# Side-chain swaps in a minibinder against a predicted pPIWI-associating nuclease domain

The target was a predicted pPIWI-associating nuclease group 2 domain-containing protein from Methylobacteriaceae, or possibly one domain of it: MSNPDAPNPDAAAVLRAVAAAVRDIDVSETEAWDDLDALSSNTHVDAVEVFADEIKLRADGFEGLVNVHCTLNYGNDKDGLTLSETFPGRFEGTLSPEGPIIRRLTVDTSGFYA

The starting design was a 90-residue minibinder: GPIIEVDEDKNTITLYYPKKHAKPSSEITVAGKTYTLDDLTEKVTIDGVTYYRIEEKLKDDGSDSKYLVKFLEKLSTLDGNVVRYRPALN

Structure prediction before any mutation:
């Protein structure tokens, strides 16, 4: 239990747990995948970068911002090409007794087409 | 956005990568060769948009180039602005 006169270690621990859960998310099982998979013949998510300072906690929920770092593949290794691209994204979820649950992850791929 | 062009007559693949997409961390491979931002030197302007142009010879002259064309044809139906294909001329 944190007390009101000290740094709030419970909030910090929750934020660390949320960031870790988001970092480890399987993007291919999320809403973001529809937009990412459309970008190449074989899109790979290399990393989900979480902006810990931008995580907002609510009563039993959270939301925040990410950068999703991707490798976009077109064709095969020999004669194809790859691009490394980064797309901004958003997540939200709920807190449970067993830890954070990511409910939604979206990305903005509009910049790729511009 | 990026434009990918395969030319069967020249046996080449060409990437037109928009300059505004390029970042210090950008890494591109074309036909097995890797390019970083410092490697991108040839520029062209198409309809007011500046691109880095990277052209490489396709390594396979047979089955692998057919697979590449097949994959690129599939991608062109997703977004006509991403992939272009130039079949061999008669």
């Amino acid at each position: 239990m944190s007390n009101p006169d000290a740094p709030n270690p419970d909030a910090a621990a929750v934020l660390r747990a949320v960031a870790a859960a988001v970092r480890d998310i399987d993007v291919s099982e999320t809403e973001a995948w529809d937009d990412l998979d459309a970008l190449s013949s074989n899109t790979h998510v290399d990393a989900v970068e979480v902006f810990a300072d931008e995580i907002k906690l609510r009563a039993d929920g959270f939301e925040g911002l990410v950068n999703v770092h991707c490798t976009l593949n077109y064709g095969n290794d020999k004669d194809g090409l790859t691009l490394s691209e980064t797309f901004p994204g958003r997540f939200e979820g709920t807190l449970s007794p067993e830890g954070p649950i990511i409910r939604r992850l979206t990305v903005d791929t509009s910049g790729f087409y511009a | 956005g990026p434009i990918i062009e395969v030319d069967e007559d020249k046996n080449t693949i060409t990437l037109y990568y928009p300059k505004k997409h390029a970042k210090p961390s950008s890494e591109i491979t074309v036909a097995g060769k890797t390019y970083t931002l410092d490697d991108l030197t040839e520029k062209v302007t198409i309809d007011g948009v500046t691109y880095y142009r990277i052209e490489e010879k396709l390594k396979d002259d047979g089955s692998d180039s057919k697979y590449l064309v097949k994959f690129l044809e599939k991608l062109s139906t997703l977004d006509g602005n991403v992939v272009r294909y130039r079949p061999a001329l008669n």

The site centered on target strand Leu81–Glu85, which paired with the binder's third strand. It also took in target Tyr74, the loop carrying target Lys78 and Asp79, and target Phe112 and Tyr113 near the C-terminus. All structures and binding outcomes here were computed, not measured. Residues belong to the binder unless assigned to the target.

## The charged loop and paired strands

The first mutant, Asp64Glu, lengthened a helix residue that formed a salt bridge with target Lys78. Predicted affinity was essentially unchanged, and the starting design remained the baseline. Glu64 held no lasting contact, suggesting that the bridge was dispensable.

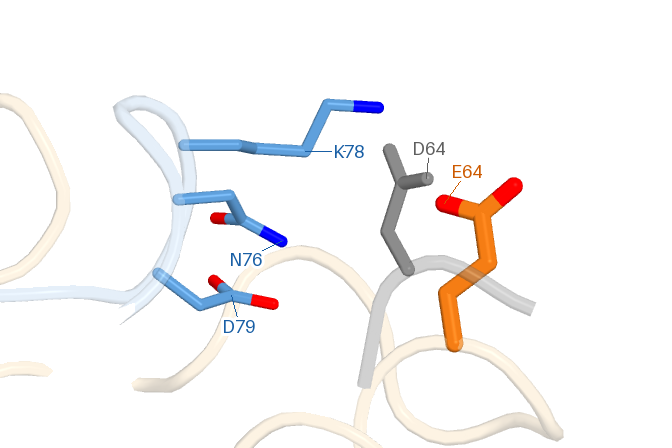
Asp64Glu near target Lys78 and Asp79, with the old side chain gray, the new one orange and target residues blue. The close-ups each come from a single predicted structure, whose polar contacts are dashed; a bond that most other predictions lack is treated as absent in the text.

Leu15Asp + Lys20Pro + Ala31Trp altered a strand leucine resting on target Leu81 and Leu83, a loop lysine grazing target Ala114, and a loop alanine backbone-bonded to target Gly80. The mutant was predicted to bind far more weakly. No reliable pose emerged; a charge among leucines, a constrained loop or tryptophan's bulk could each have been responsible.

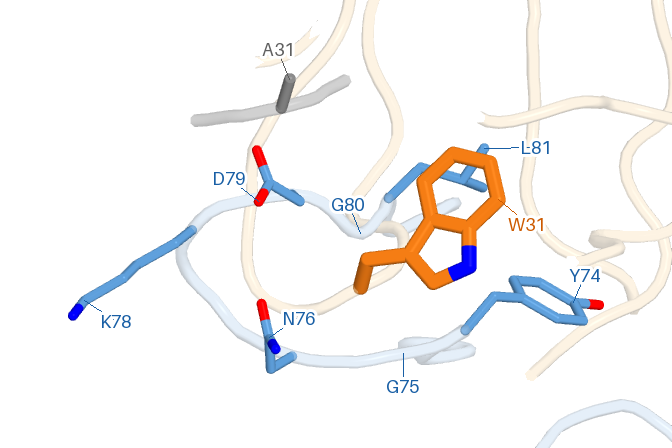
Ala31Trp, overlaid on the baseline pose, near target Asp79, Gly80 and Leu81.

Leu15Tyr + Lys23Ser + Glu27His changed the same leucine, a loop lysine brushing target Thr86, and a strand glutamate paired with target Ser84. Predicted affinity decreased. The pose shifted: Tyr15 touched target Leu83 and hydrogen-bonded to target Glu85, but positions 4 and 15 left target Leu81, and His27 kept only part of the bonding to target Ser84. Those losses probably outweighed the gains.

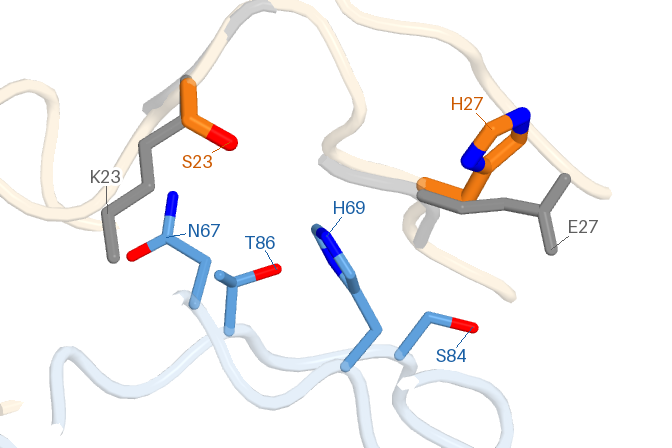
Glu27His and Lys23Ser near target Ser84 and Thr86, with the old binder overlaid on the new pose.

Tyr17Phe + Val82Thr removed a strand tyrosine's hydroxyl, which bonded to target Glu85, and added one to a loop residue skimming target Tyr74, Phe112 and Tyr113. The pair was computed to be strongly unfavorable. The binder could not be placed with confidence, perhaps owing to the missing bond or to added polarity beside the aromatic rings.

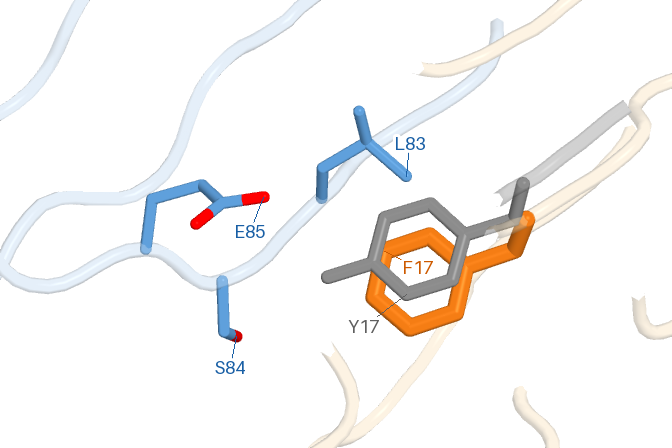
Tyr17Phe beside target Leu83 and Glu85.

## The aromatic patch and neighboring contacts

His21Val replaced a loop histidine that lay against target Phe112 and bonded to the target backbone at Gly111 and Ala114. The swap was expected to reduce affinity. Val21 only grazed target Gly111, and its inability to form side-chain hydrogen bonds was the likely cause.

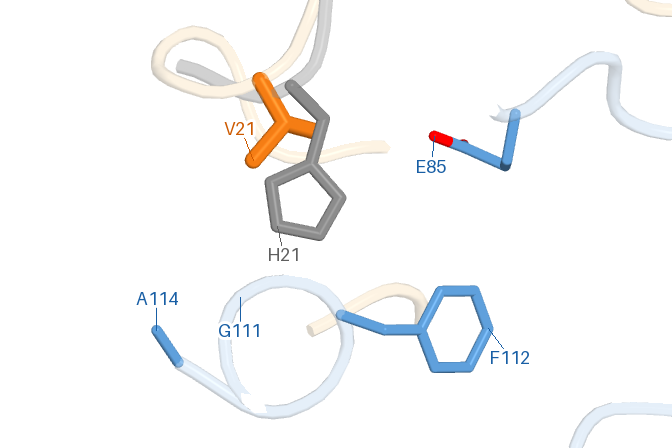
His21Val near target Gly111, Phe112 and Ala114.

Ile13Arg + Leu15Tyr + Asp64Leu changed two strand residues covering target Leu81, along with the partner of target Lys78. Predicted affinity fell sharply. Without a dependable pose, disruption of the nonpolar cover over target Leu81 was only a plausible explanation.

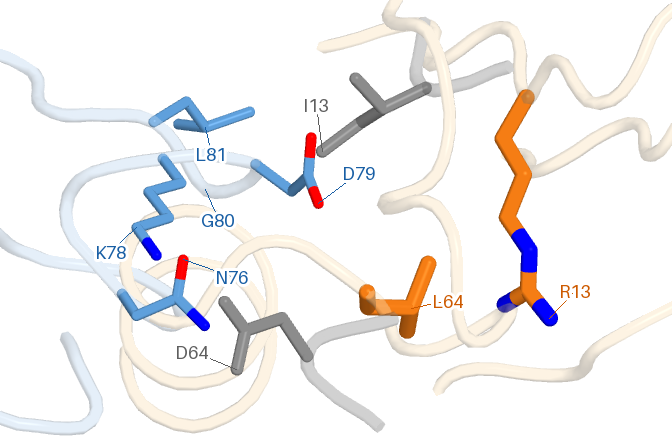
Asp64Leu and Ile13Arg, overlaid on the baseline pose, near target Lys78 and Leu81.

In Lys59Ser + Val82Ile, the original loop lysine bonded through its backbone to target Asp79, while the valine skimmed the target's aromatic patch. The pair was computed to be about neutral and was not retained. Ser59 kept that bond, added another and touched target Lys78, while Ile82 stayed loosely engaged. An extra polar contact may gain little when it displaces water.

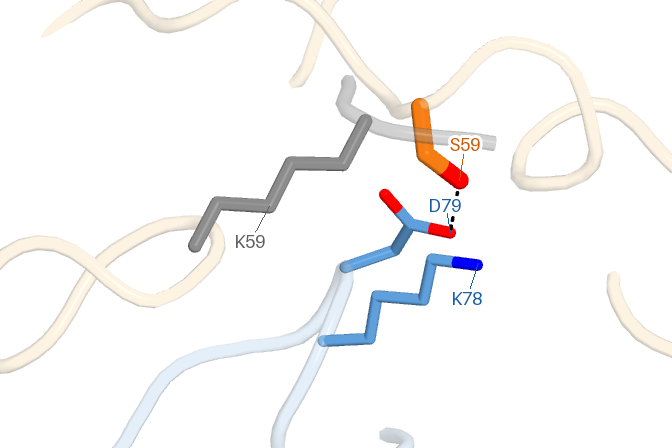
Lys59Ser beside target Lys78 and Asp79.

Leu15Val + Val82Glu shortened the side chain on target Leu81 and Leu83 and charged the one near the aromatic patch. Much weaker binding was predicted. No trustworthy pose was obtained; poorer packing, a carboxylate in nonpolar surroundings, or both may have contributed.

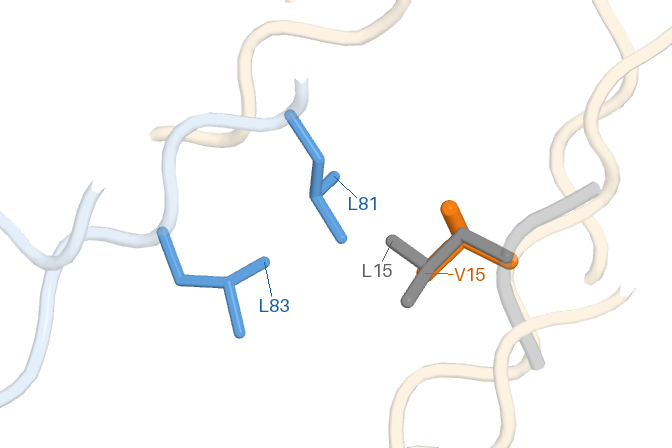
Leu15Val beside target Leu81 and Leu83.

Val30Leu + Asp64Ser + Val82Pro altered a strand valine just reaching target Gly80 and Leu81, the aspartate bridging to target Lys78, and the valine by the aromatic patch. Predicted affinity increased, and this mutant became the baseline. Leu30 settled against target Leu81, Ser64 bonded to target Asp79, and Pro82 nestled among target Leu39, Phe112 and Tyr113. Closer nonpolar packing probably helped, although no swap was isolated.

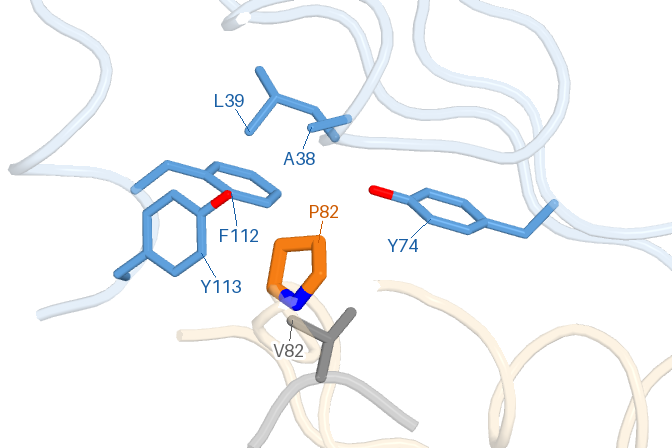
Val82Pro among target Leu39, Phe112 and Tyr113.

Leu15Phe + Leu58Phe + Pro82Leu enlarged the leucines on target Leu81 and Asp79, respectively, and replaced the newly seated proline. The combination was computed to be unfavorable. Both phenylalanines kept those partners, but Leu82 retained only target Phe112 and Val83 lost its aromatic contacts, suggesting a poorer fit for that loop.

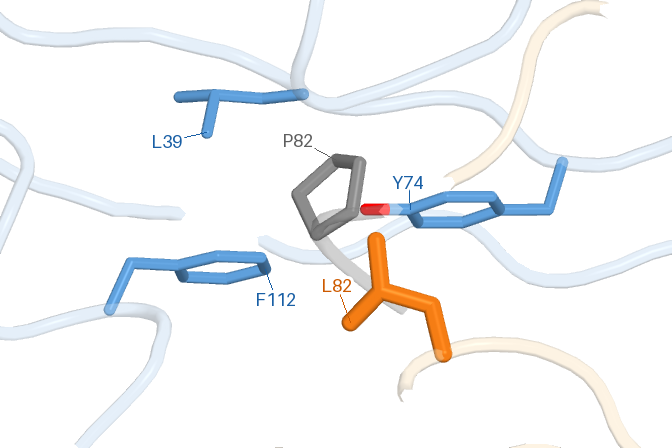
Pro82Leu near target Leu39 and Phe112, with the old binder overlaid on the new pose.

## The strand edge and its flanks

Ile28Lys put a charge on a third-strand residue lying against target Leu83. The mutant was predicted to bind more weakly. Lys28 still reached that leucine, while Pro82 lost its packing elsewhere. A branched hydrocarbon probably suited this nonpolar spot better than a flexible, charged chain.

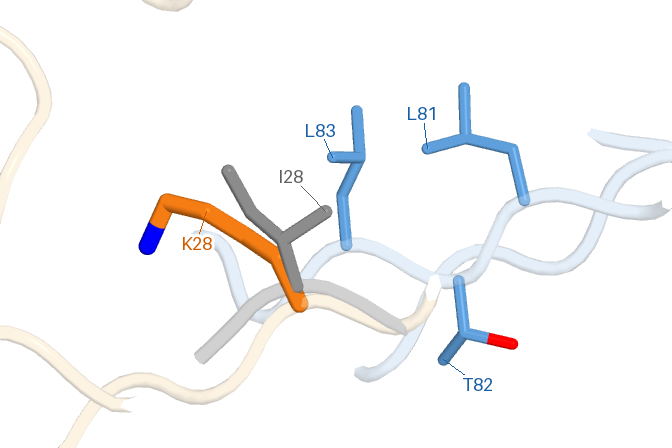
Ile28Lys beside target Leu81, Thr82 and Leu83.

Ala31Lys extended the loop residue whose backbone bonded to target Gly80. Predicted affinity decreased. Lys31 kept that bond and formed a salt bridge with target Asp79, but Leu58 and Lys59 lost their hold on the same aspartate. The bridge apparently displaced more useful contacts.

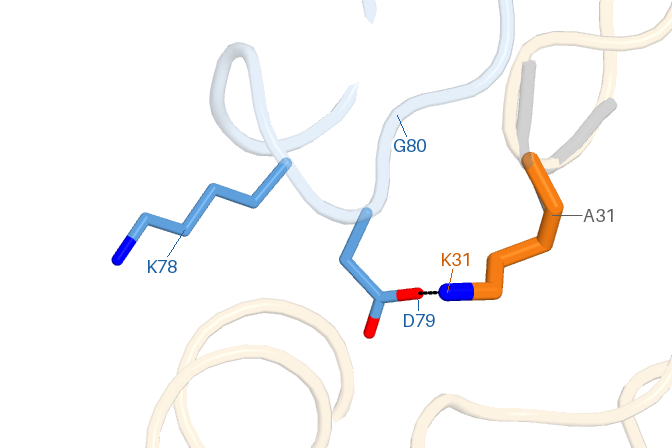
Ala31Lys near target Asp79 and Gly80.

Phe71Gln replaced a helix ring that rested on target Tyr74 and Gly75. The swap was expected to enhance affinity and was carried into the baseline. Gln71 stayed against target Tyr74 and hydrogen-bonded to the backbone of target Gly75. Satisfying that backbone group, which a phenyl ring cannot do, may have explained the gain, even though Pro82 lost its packing in this model too.

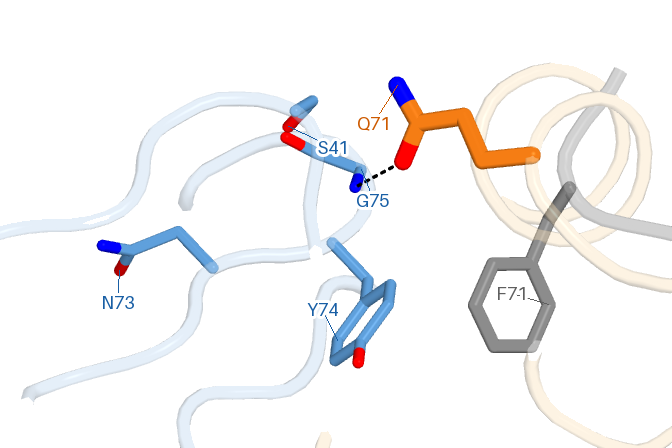
Phe71Gln near target Ser41, Tyr74 and Gly75, with the old binder overlaid on the new pose.

Tyr17Leu + Glu27Asp removed the ring lying on target Leu83 and bonded to target Glu85, and shortened the residue paired with target Ser84. A large loss of affinity was predicted. Leu17 made no persistent contact, Asp27 kept only part of its bonding, and His21 released target Gly111. Together with the Tyr17Phe mutant, this pointed to a need for tyrosine, though neither tested position 17 alone.

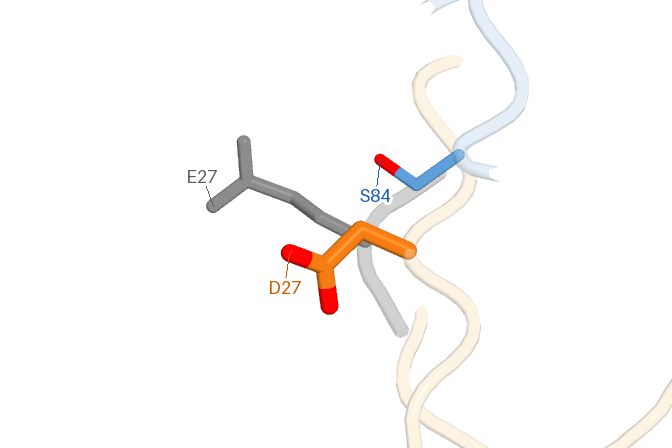
Glu27Asp opposite target Ser84.

Glu27Lys + Pro87Glu reversed the charge opposite target Ser84 and replaced a strand proline touching target Phe112. This mutant was predicted to bind more tightly and became the baseline. Lys27 preserved the backbone bonds, Glu87 had no stable partner, Lys20 engaged target Ala114, and Lys59 lay against target Lys78 and Asp79. Other contacts were lost, including Leu30 on target Leu81, so the contacts did not clearly explain the gain.

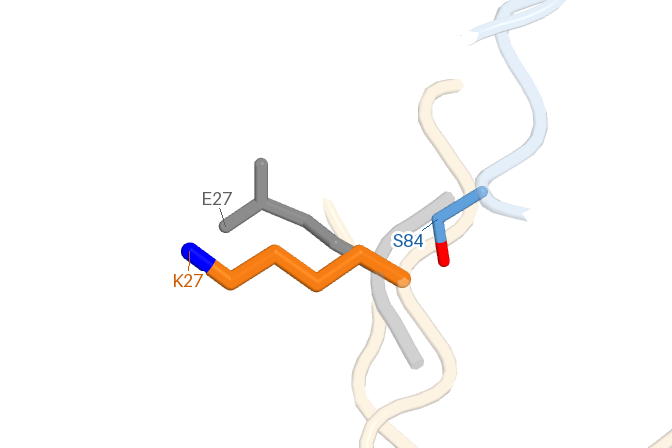
Glu27Lys opposite target Ser84.

Leu15Val + Pro82Met changed the leucine on target Leu81 and the proline, which in this baseline again met target Leu39, Phe112 and Tyr113. The pair was computed to be highly unfavorable. Val15 still touched target Leu81, whereas Met82 kept the rings but missed target Leu39, and the binder's helix lost contacts with target Asn76. A looser loop or the shorter strand side chain could have been responsible.

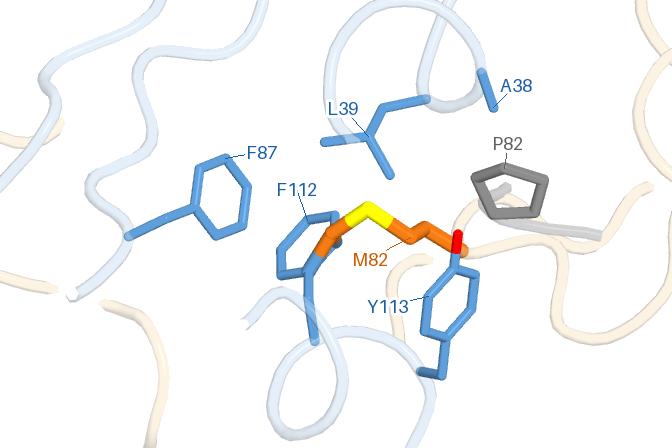
Pro82Met among target Leu39, Phe112 and Tyr113.

## The whole interface

The best design carried Glu27Lys + Val30Leu + Asp64Ser + Phe71Gln + Val82Pro + Pro87Glu. It had a confidently modelled interface and was predicted to bind far more tightly than the start.

Its sequence was: GPIIEVDEDKNTITLYYPKKHAKPSSKITLAGKTYTLDDLTEKVTIDGVTYYRIEEKLKDDGSSSKYLVKQLEKLSTLDGNPVRYREALN

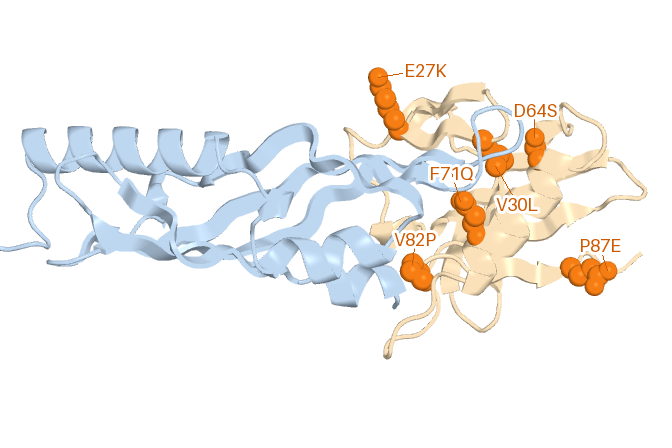
The final complex, with the target pale blue, the binder pale orange and side chains that differ from the start as orange spheres.

The predictions favored backbone pairing from positions 27, 29 and 31 to target Ser84, Thr82 and Gly80, with nonpolar Ile4, Leu15 and Ile28 covering target Leu81 and Leu83. Around this core they favored hydrogen-bonding side chains: Tyr17 for target Glu85, His21 for target Gly111, and Gln71 for target Ser41 and Gly75. Compact Pro82 appeared to suit the aromatic patch, and small, polar Ser64 the charged loop, although both arrived alongside another swap.

The predictions disfavored lysine at 28 or 31 and valine at 21, each tested alone. Every mutant that replaced Leu15, Tyr17 or Pro82, or put a polar side chain at 82, also lost predicted affinity, always in combination with other swaps. Added polar contacts to target Asp79 were not sufficient for a predicted gain.